Side-chain changes in a minibinder against an archaeal nucleoside-triphosphatase

This site on nucleoside-triphosphatase CW700_07310, from Candidatus Bathyarchaeota, mixed nonpolar side chains and a strand edge with acidic and arginine-bearing helices. A binder had to cover the nonpolar surface without leaving charges or backbone groups unpaired. All structures and binding outcomes were predictions from modeled interfaces, not measurements.

Target sequence: MPRILLTGLPGSGKSTVLLRVVERLRGEGLRIGGIITPEVRVGGRRVAFKVVDLHSGREGLLASVDRIGGPRVGRYRVDVKGFEEVALPALEYAERECDLICIDEIGRMELFSQAFRRRVEELFRSGKPLLAVVHRDYVRAYGRRGTLIRVTPENREDLVEVITSMIMGERRQREG

Starting binder: RRERERRRERRREKERLLREMTRFMRRMERISNRMERNGGSRRDREELERLEEDFQRFLRRFVRFKRQ

Predicted complex (target, then binder):
Amino acid sequence: MPRILLTGLPGSGKSTVLLRVVERLRGEGLRIGGIITPEVRVGGRRVAFKVVDLHSGREGLLASVDRIGGPRVGRYRVDVKGFEEVALPALEYAERECDLICIDEIGRMELFSQAFRRRVEELFRSGKPLLAVVHRDYVRAYGRRGTLIRVTPENREDLVEVITSMIMGERRQREG
Amino acid sequence: RRERERRRERRREKERLLREMTRFMRRMERISNRMERNGGSRRDREELERLEEDFQRFLRRFVRFKRQ
């Protein structure tokens, strides 16, 4: 079963590749779950990150500049409990009910949650199909747990096609 | 006319590169799956390292192709 890990520089299109693959696979009838962590901007300035359950659309706070308390990453304070309240049920549902688990991102903010760290380890061992964005600082820890691909502006459209085909090819083999 | 031929050649080269990319990814997937089952033997780690190096060289070729 594929475990596909996307890395690359900020702005390379990692999240775009993941979301476009999700869109295409949903169009093919796959049930897709997991989490994404989109940025929140006010007046053009990035002030926070959400966590969103891909299945239900439930949202929570990952980090914000206005938060008091919690671990610090740059200008942001991480809401570990708020993140866990969305992410852990999302990942549990995805493992139980979905054809593909997506995680954007396995990164510094998210890994302040020890429960999330343990859950990611369990998912890697489970053999369930996985598509994840891995922050470049964590490539050494996670990059060999799957197929690691560096996303660049030059390859991102082609990666959407390749990744979609690999996941659909594996699904057909299981069903056939 | 000559430009149409160049566009066809470029499309074929792209298709070959995408097939090569898929083959790299599947080979790495097989090794990674074996490492999850057996705890990551020294032989598996060395094999994956060599394959990752080859894949990085391939990706640099792919970037050069796309920039043409």

Each step altered the baseline, the best design up to that point, here a 68-residue binder with two helices.

Step 1. T22N replaced a first-helix threonine that grazed target V162 and M166. The change was predicted to weaken binding and was dropped. No reliable pose emerged, but asparagine plausibly suited these nonpolar neighbors less well.

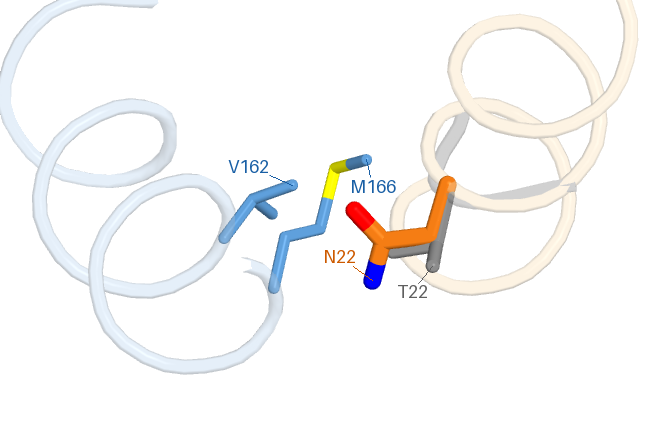
T22N overlaid on the earlier pose near target V162 and M166, with the old side chain gray, the new one orange and target residues blue. The close-ups each come from a single predicted structure, whose polar contacts are dashed; only those that persist from model to model count as bonds in the text.

Step 2. E29R and E36Q replaced two first-helix glutamates: E29 lay against target M1 and P2, near the like-charged E170, and E36 formed a salt bridge with target R145. The variant lost predicted affinity and was discarded. Its placement was uncertain, leaving the cause unresolved.

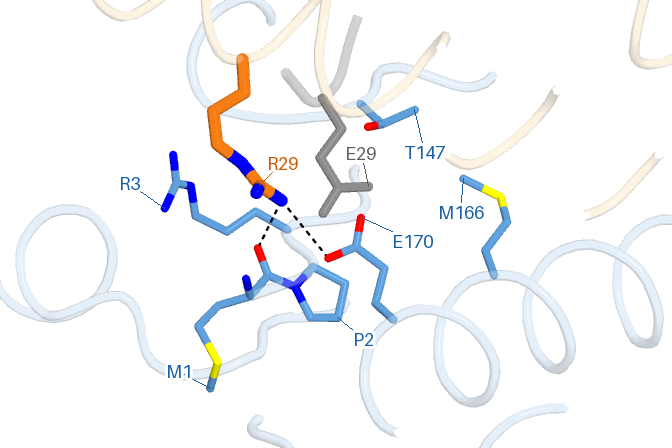
E29R with target M1, P2, R3 and E170.

Step 3. E52Q neutralized a second-helix glutamate paired with target R144. Its predicted affinity exceeded the baseline's, and it was carried forward. Q52 hydrogen-bonded to the backbone of target G143 and rested against L148. Unlike glutamate, glutamine can donate hydrogen bonds, which may have outweighed the lost salt bridge.

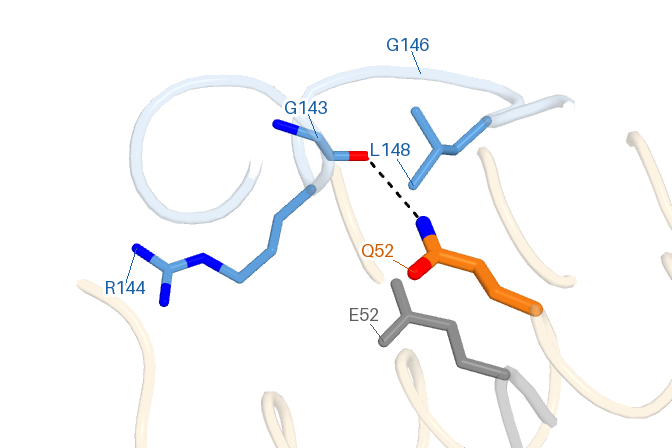
E52Q with target G143, R144 and L148.

Step 4. F62Y and K66H altered the second helix, where F62 contacted target V162 and K66 paired with target E161. Variant and baseline were predicted to bind about equally, so the baseline stood. Y62 still met V162 and H66 hydrogen-bonded to E161, apparently adequate substitutes.

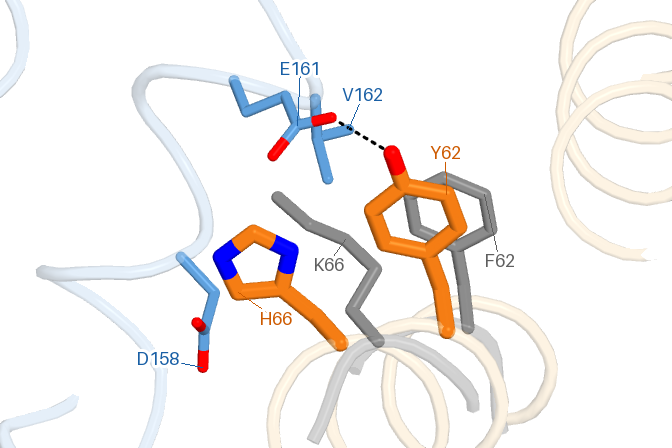
F62Y and K66H with target D158, E161 and V162.

Step 5. K14I replaced a first-helix lysine that only brushed target E161. The change made little difference to predicted binding and was not kept. I14 found no lasting partner, suggesting that this position contributed little.

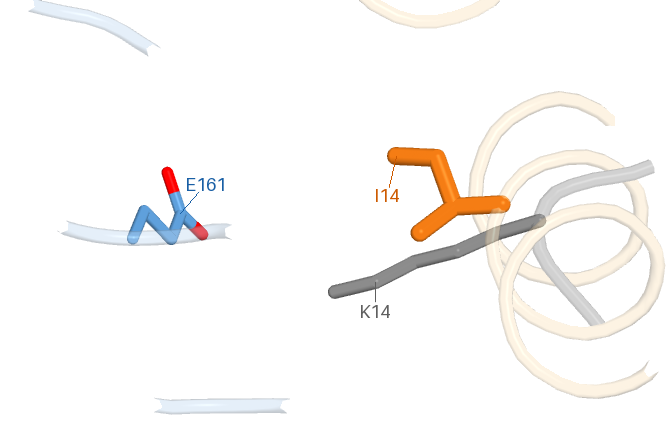
K14I beside target E161.

Step 6. G40E and L59F replaced a loop glycine without stable target contacts and a second-helix leucine that skimmed target I149, L159 and V162. The variant gained predicted affinity and became the baseline. E40 formed a salt bridge with target R144, while F59 lay against target N155, D158, L159 and V162. Binder L18 also settled against target V162 and S165. Charge pairing and fuller packing could both have helped.

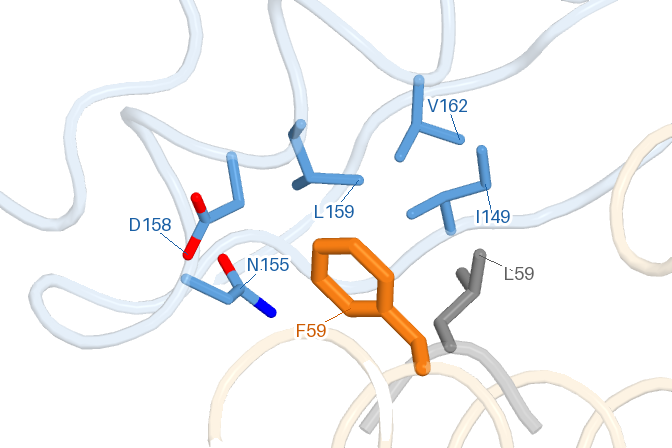
L59F among target I149, N155, D158, L159 and V162.

Step 7. R45D and E49Q altered two second-helix neighbors of target R144: R45 lay against it despite their like charges, and E49 formed a salt bridge with it. Predicted affinity trailed the baseline's by a wide margin, and both were rejected. D45 paired with R144, but Q49 made no lasting contact and binder Q52 lost its bond to target G143. Moving the negative charge may have unsettled this polar network.

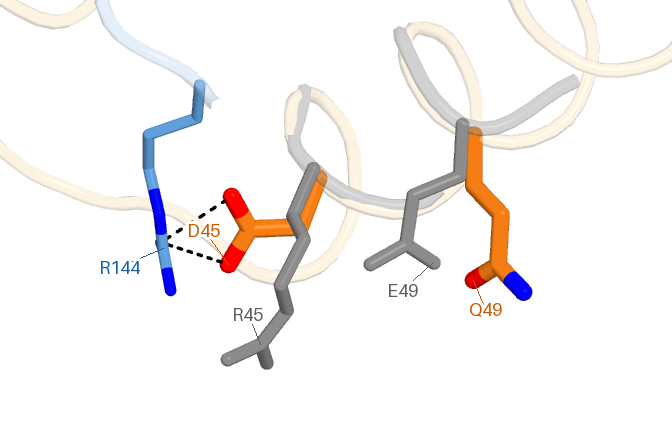
R45D and E49Q around target R144.

Step 8. L48Q and Q56L replaced a second-helix leucine resting on target R144 and a glutamine grazing target I149 and R150. Against the baseline, the variant was predicted to bind far more weakly and was discarded. Q48 added a hydrogen bond to the R144 backbone, whereas L56 had no stable partner. These contacts did not explain so large a loss.

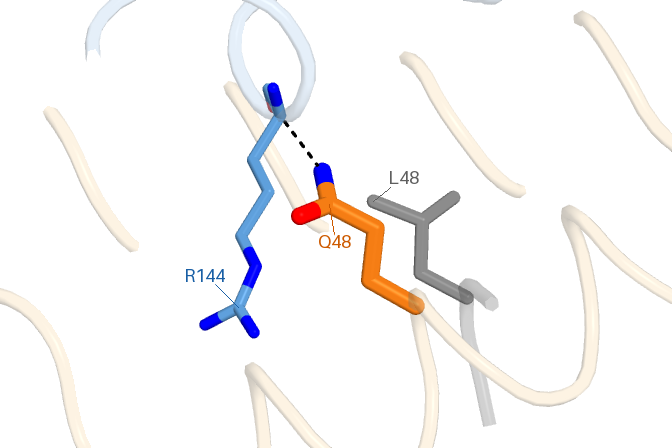
L48Q beside target R144.

Step 9. L48H replaced the same leucine against target R144. The change was predicted to tighten binding and was retained. H48 kept that contact and hydrogen-bonded to the backbone of target R144 and G146, while binder Q52 switched its bond from target G143 to L148. The ring probably helped by combining packing with hydrogen bonding, although glutamine had offered both in step 8, where Q56L confounded the comparison.

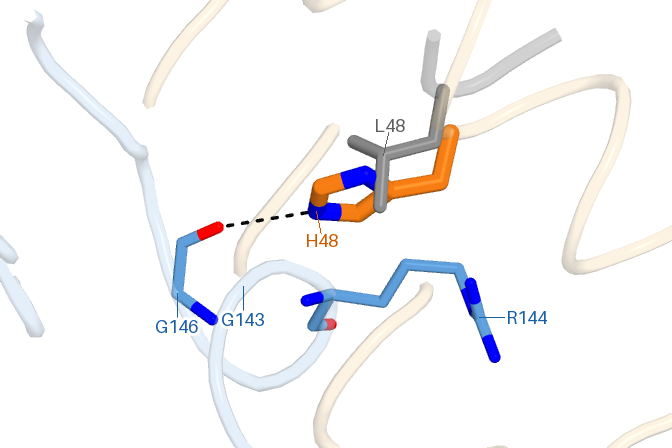
L48H with target G143, R144 and G146.

Step 10. F55K and F62W replaced two second-helix phenylalanines, F55 against target T147, I149 and M166, and F62 against target D158 and V162. The variant lost much of its predicted affinity and was dropped. No dependable pose was obtained. Lysine may have put a charge on a largely nonpolar patch, or tryptophan may have been too bulky.

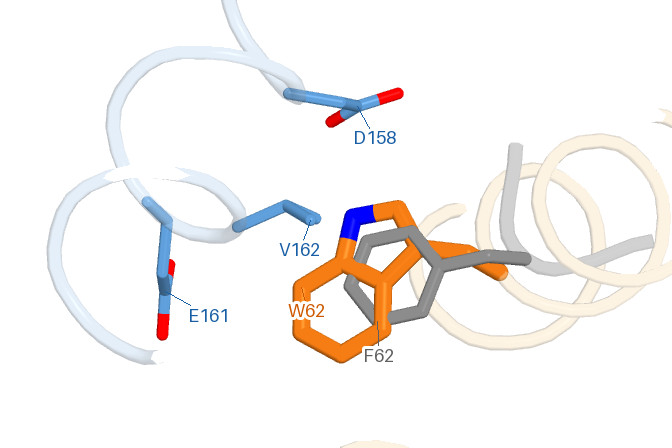
F62W with target D158, E161 and V162.

Step 11. E29Y and F59L replaced the glutamate hydrogen-bonded to the backbone of target M1 and the phenylalanine covering target N155, D158, L159 and V162. Predicted affinity fell below the baseline's, and the pair was rejected. Y29 lay against target M1 and R3, L59 reached only target I149, and binder L18 left target V162 and S165. Thinner packing offered a possible explanation.

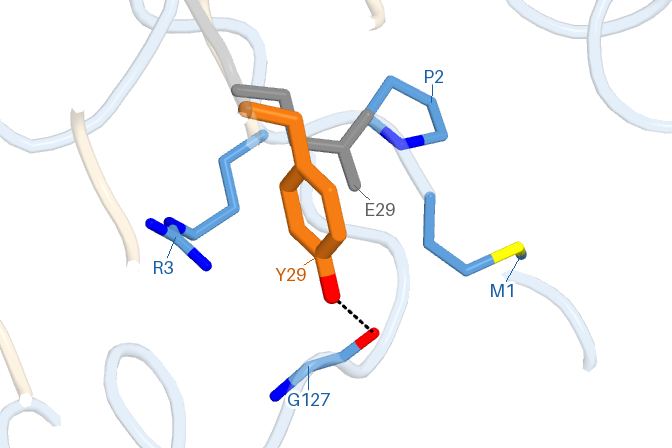
E29Y with target M1, P2, R3 and G127.

Step 12. E29P and F55L replaced the glutamate at target M1 and the ring against target T147, I149 and M166. Relative to the baseline, predicted binding was much weaker, and neither was kept. P29 scarcely reached M1, and L55 only grazed target T147, L148 and I149. Proline may have distorted the first helix, and leucine probably underfilled the ring's space.

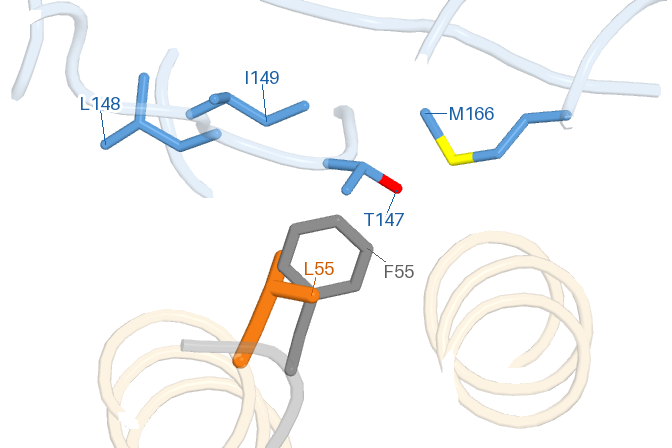
F55L with target T147, L148, I149 and M166.

Step 13. N33Q and F59V replaced a first-helix asparagine hydrogen-bonded to target R3 and the ring spanning target N155, D158, L159 and V162. Together they were predicted to weaken binding greatly and were discarded. Q33 lost the hydrogen bond and V59 merely brushed L159. Either loss could have contributed.

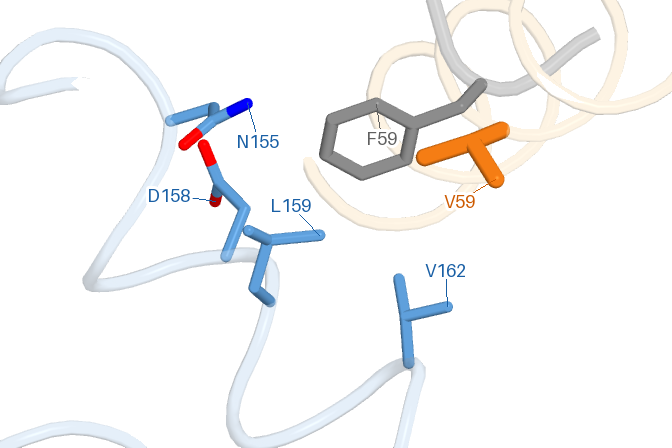
F59V with target N155, D158, L159 and V162.

Step 14. E36Q and F62L replaced a glutamate touching target R125 and paired with R145, and the ring against target D158 and V162. The variant roughly kept its predicted affinity, and the baseline stood. Q36 contacted target F124 and R145, hydrogen-bonding to the F124 backbone, while L62 retained V162. Neither the charge nor the ring appeared essential.

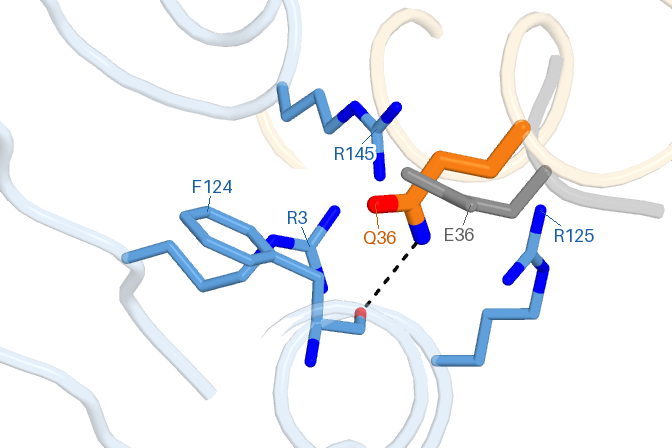
E36Q with target R3, F124, R125 and R145.

Step 15. F59L alone replaced the ring against target N155, D158, L159 and V162. Its predicted affinity trailed the baseline's, so F59 stayed. L59 again met only target I149, and binder L18 and M21 lost contact with target V162. This isolated a benefit of phenylalanine, probably from filling the space between the helices, and could account for the loss in step 11.

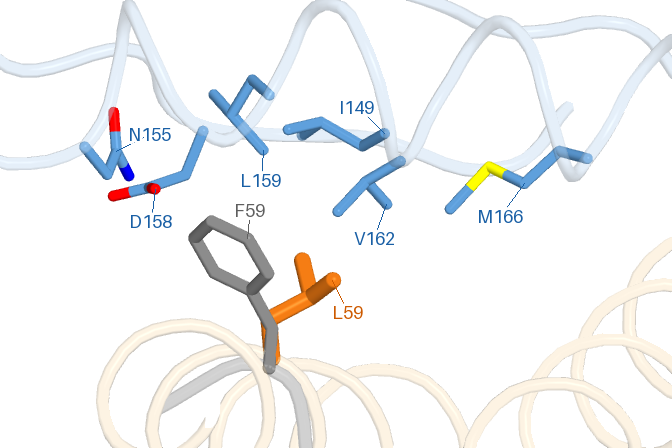
F59L with target I149, N155, D158, L159 and V162.

Step 16. E29Y and E36M replaced the glutamate at target M1, near E170, and the glutamate paired with target R145. Compared with the baseline, the variant was predicted to bind more tightly and was adopted. Y29 lay against target M1 and R3, and M36 against target F124 and R145. Added nonpolar contact and relief of repulsion from E170 may have helped, but neither change was tested alone.

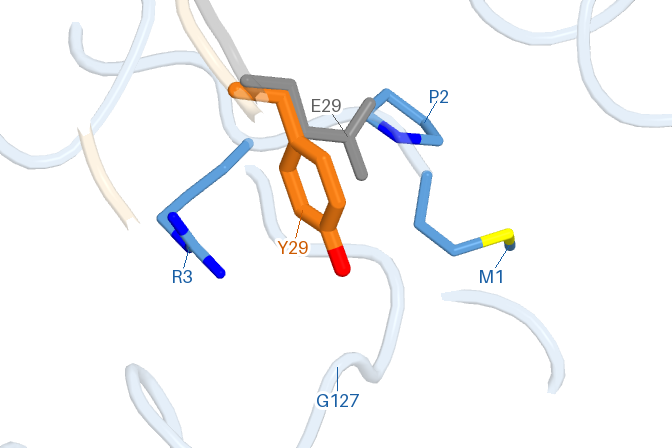
E29Y beside target M1, P2, R3 and G127.

The step 16 design was the best overall, carrying E29Y, E36M, G40E, L48H, E52Q and L59F. It had a confidently modeled interface and was predicted to bind far better than the starting design.

Final binder: RRERERRRERRREKERLLREMTRFMRRMYRISNRMMRNGESRRDREEHERLQEDFQRFFRRFVRFKRQ

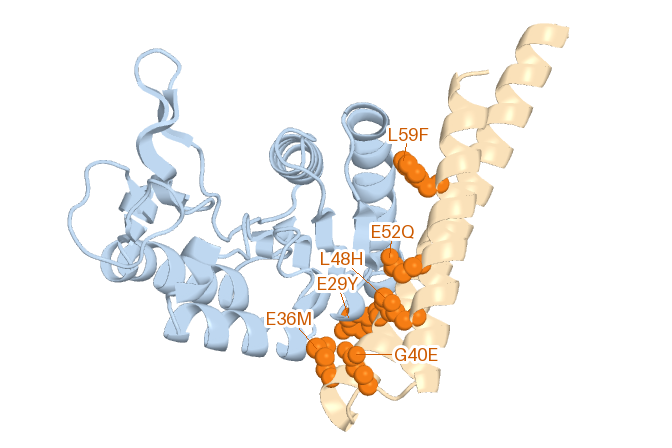
The final complex, with the target pale blue, the binder pale orange and side chains that differ from the start as orange spheres.

The predictions favored a nonpolar center, with binder F59 against target L159 and V162, and binder F55 and M25 against target M166. Near the target's strand edge they favored neutral hydrogen bonders, binder H48 and Q52, reaching the backbone of target G146 and L148. Tyrosine at binder 29 and methionine at 36 were favored as a pair. At the rim, the best model matched binder E40 with target R144, binder N33 with target R3, and binder K66 and R67 with target D158. Binder positions 14 and 62 appeared more tolerant.

The predictions argued against smaller side chains at binder 59 and asparagine at 22. Less directly, because these changes came in pairs, they disfavored replacing F55, putting proline at 29, lengthening N33, combining L48Q with Q56L, and shifting the negative charge from 49 to 45.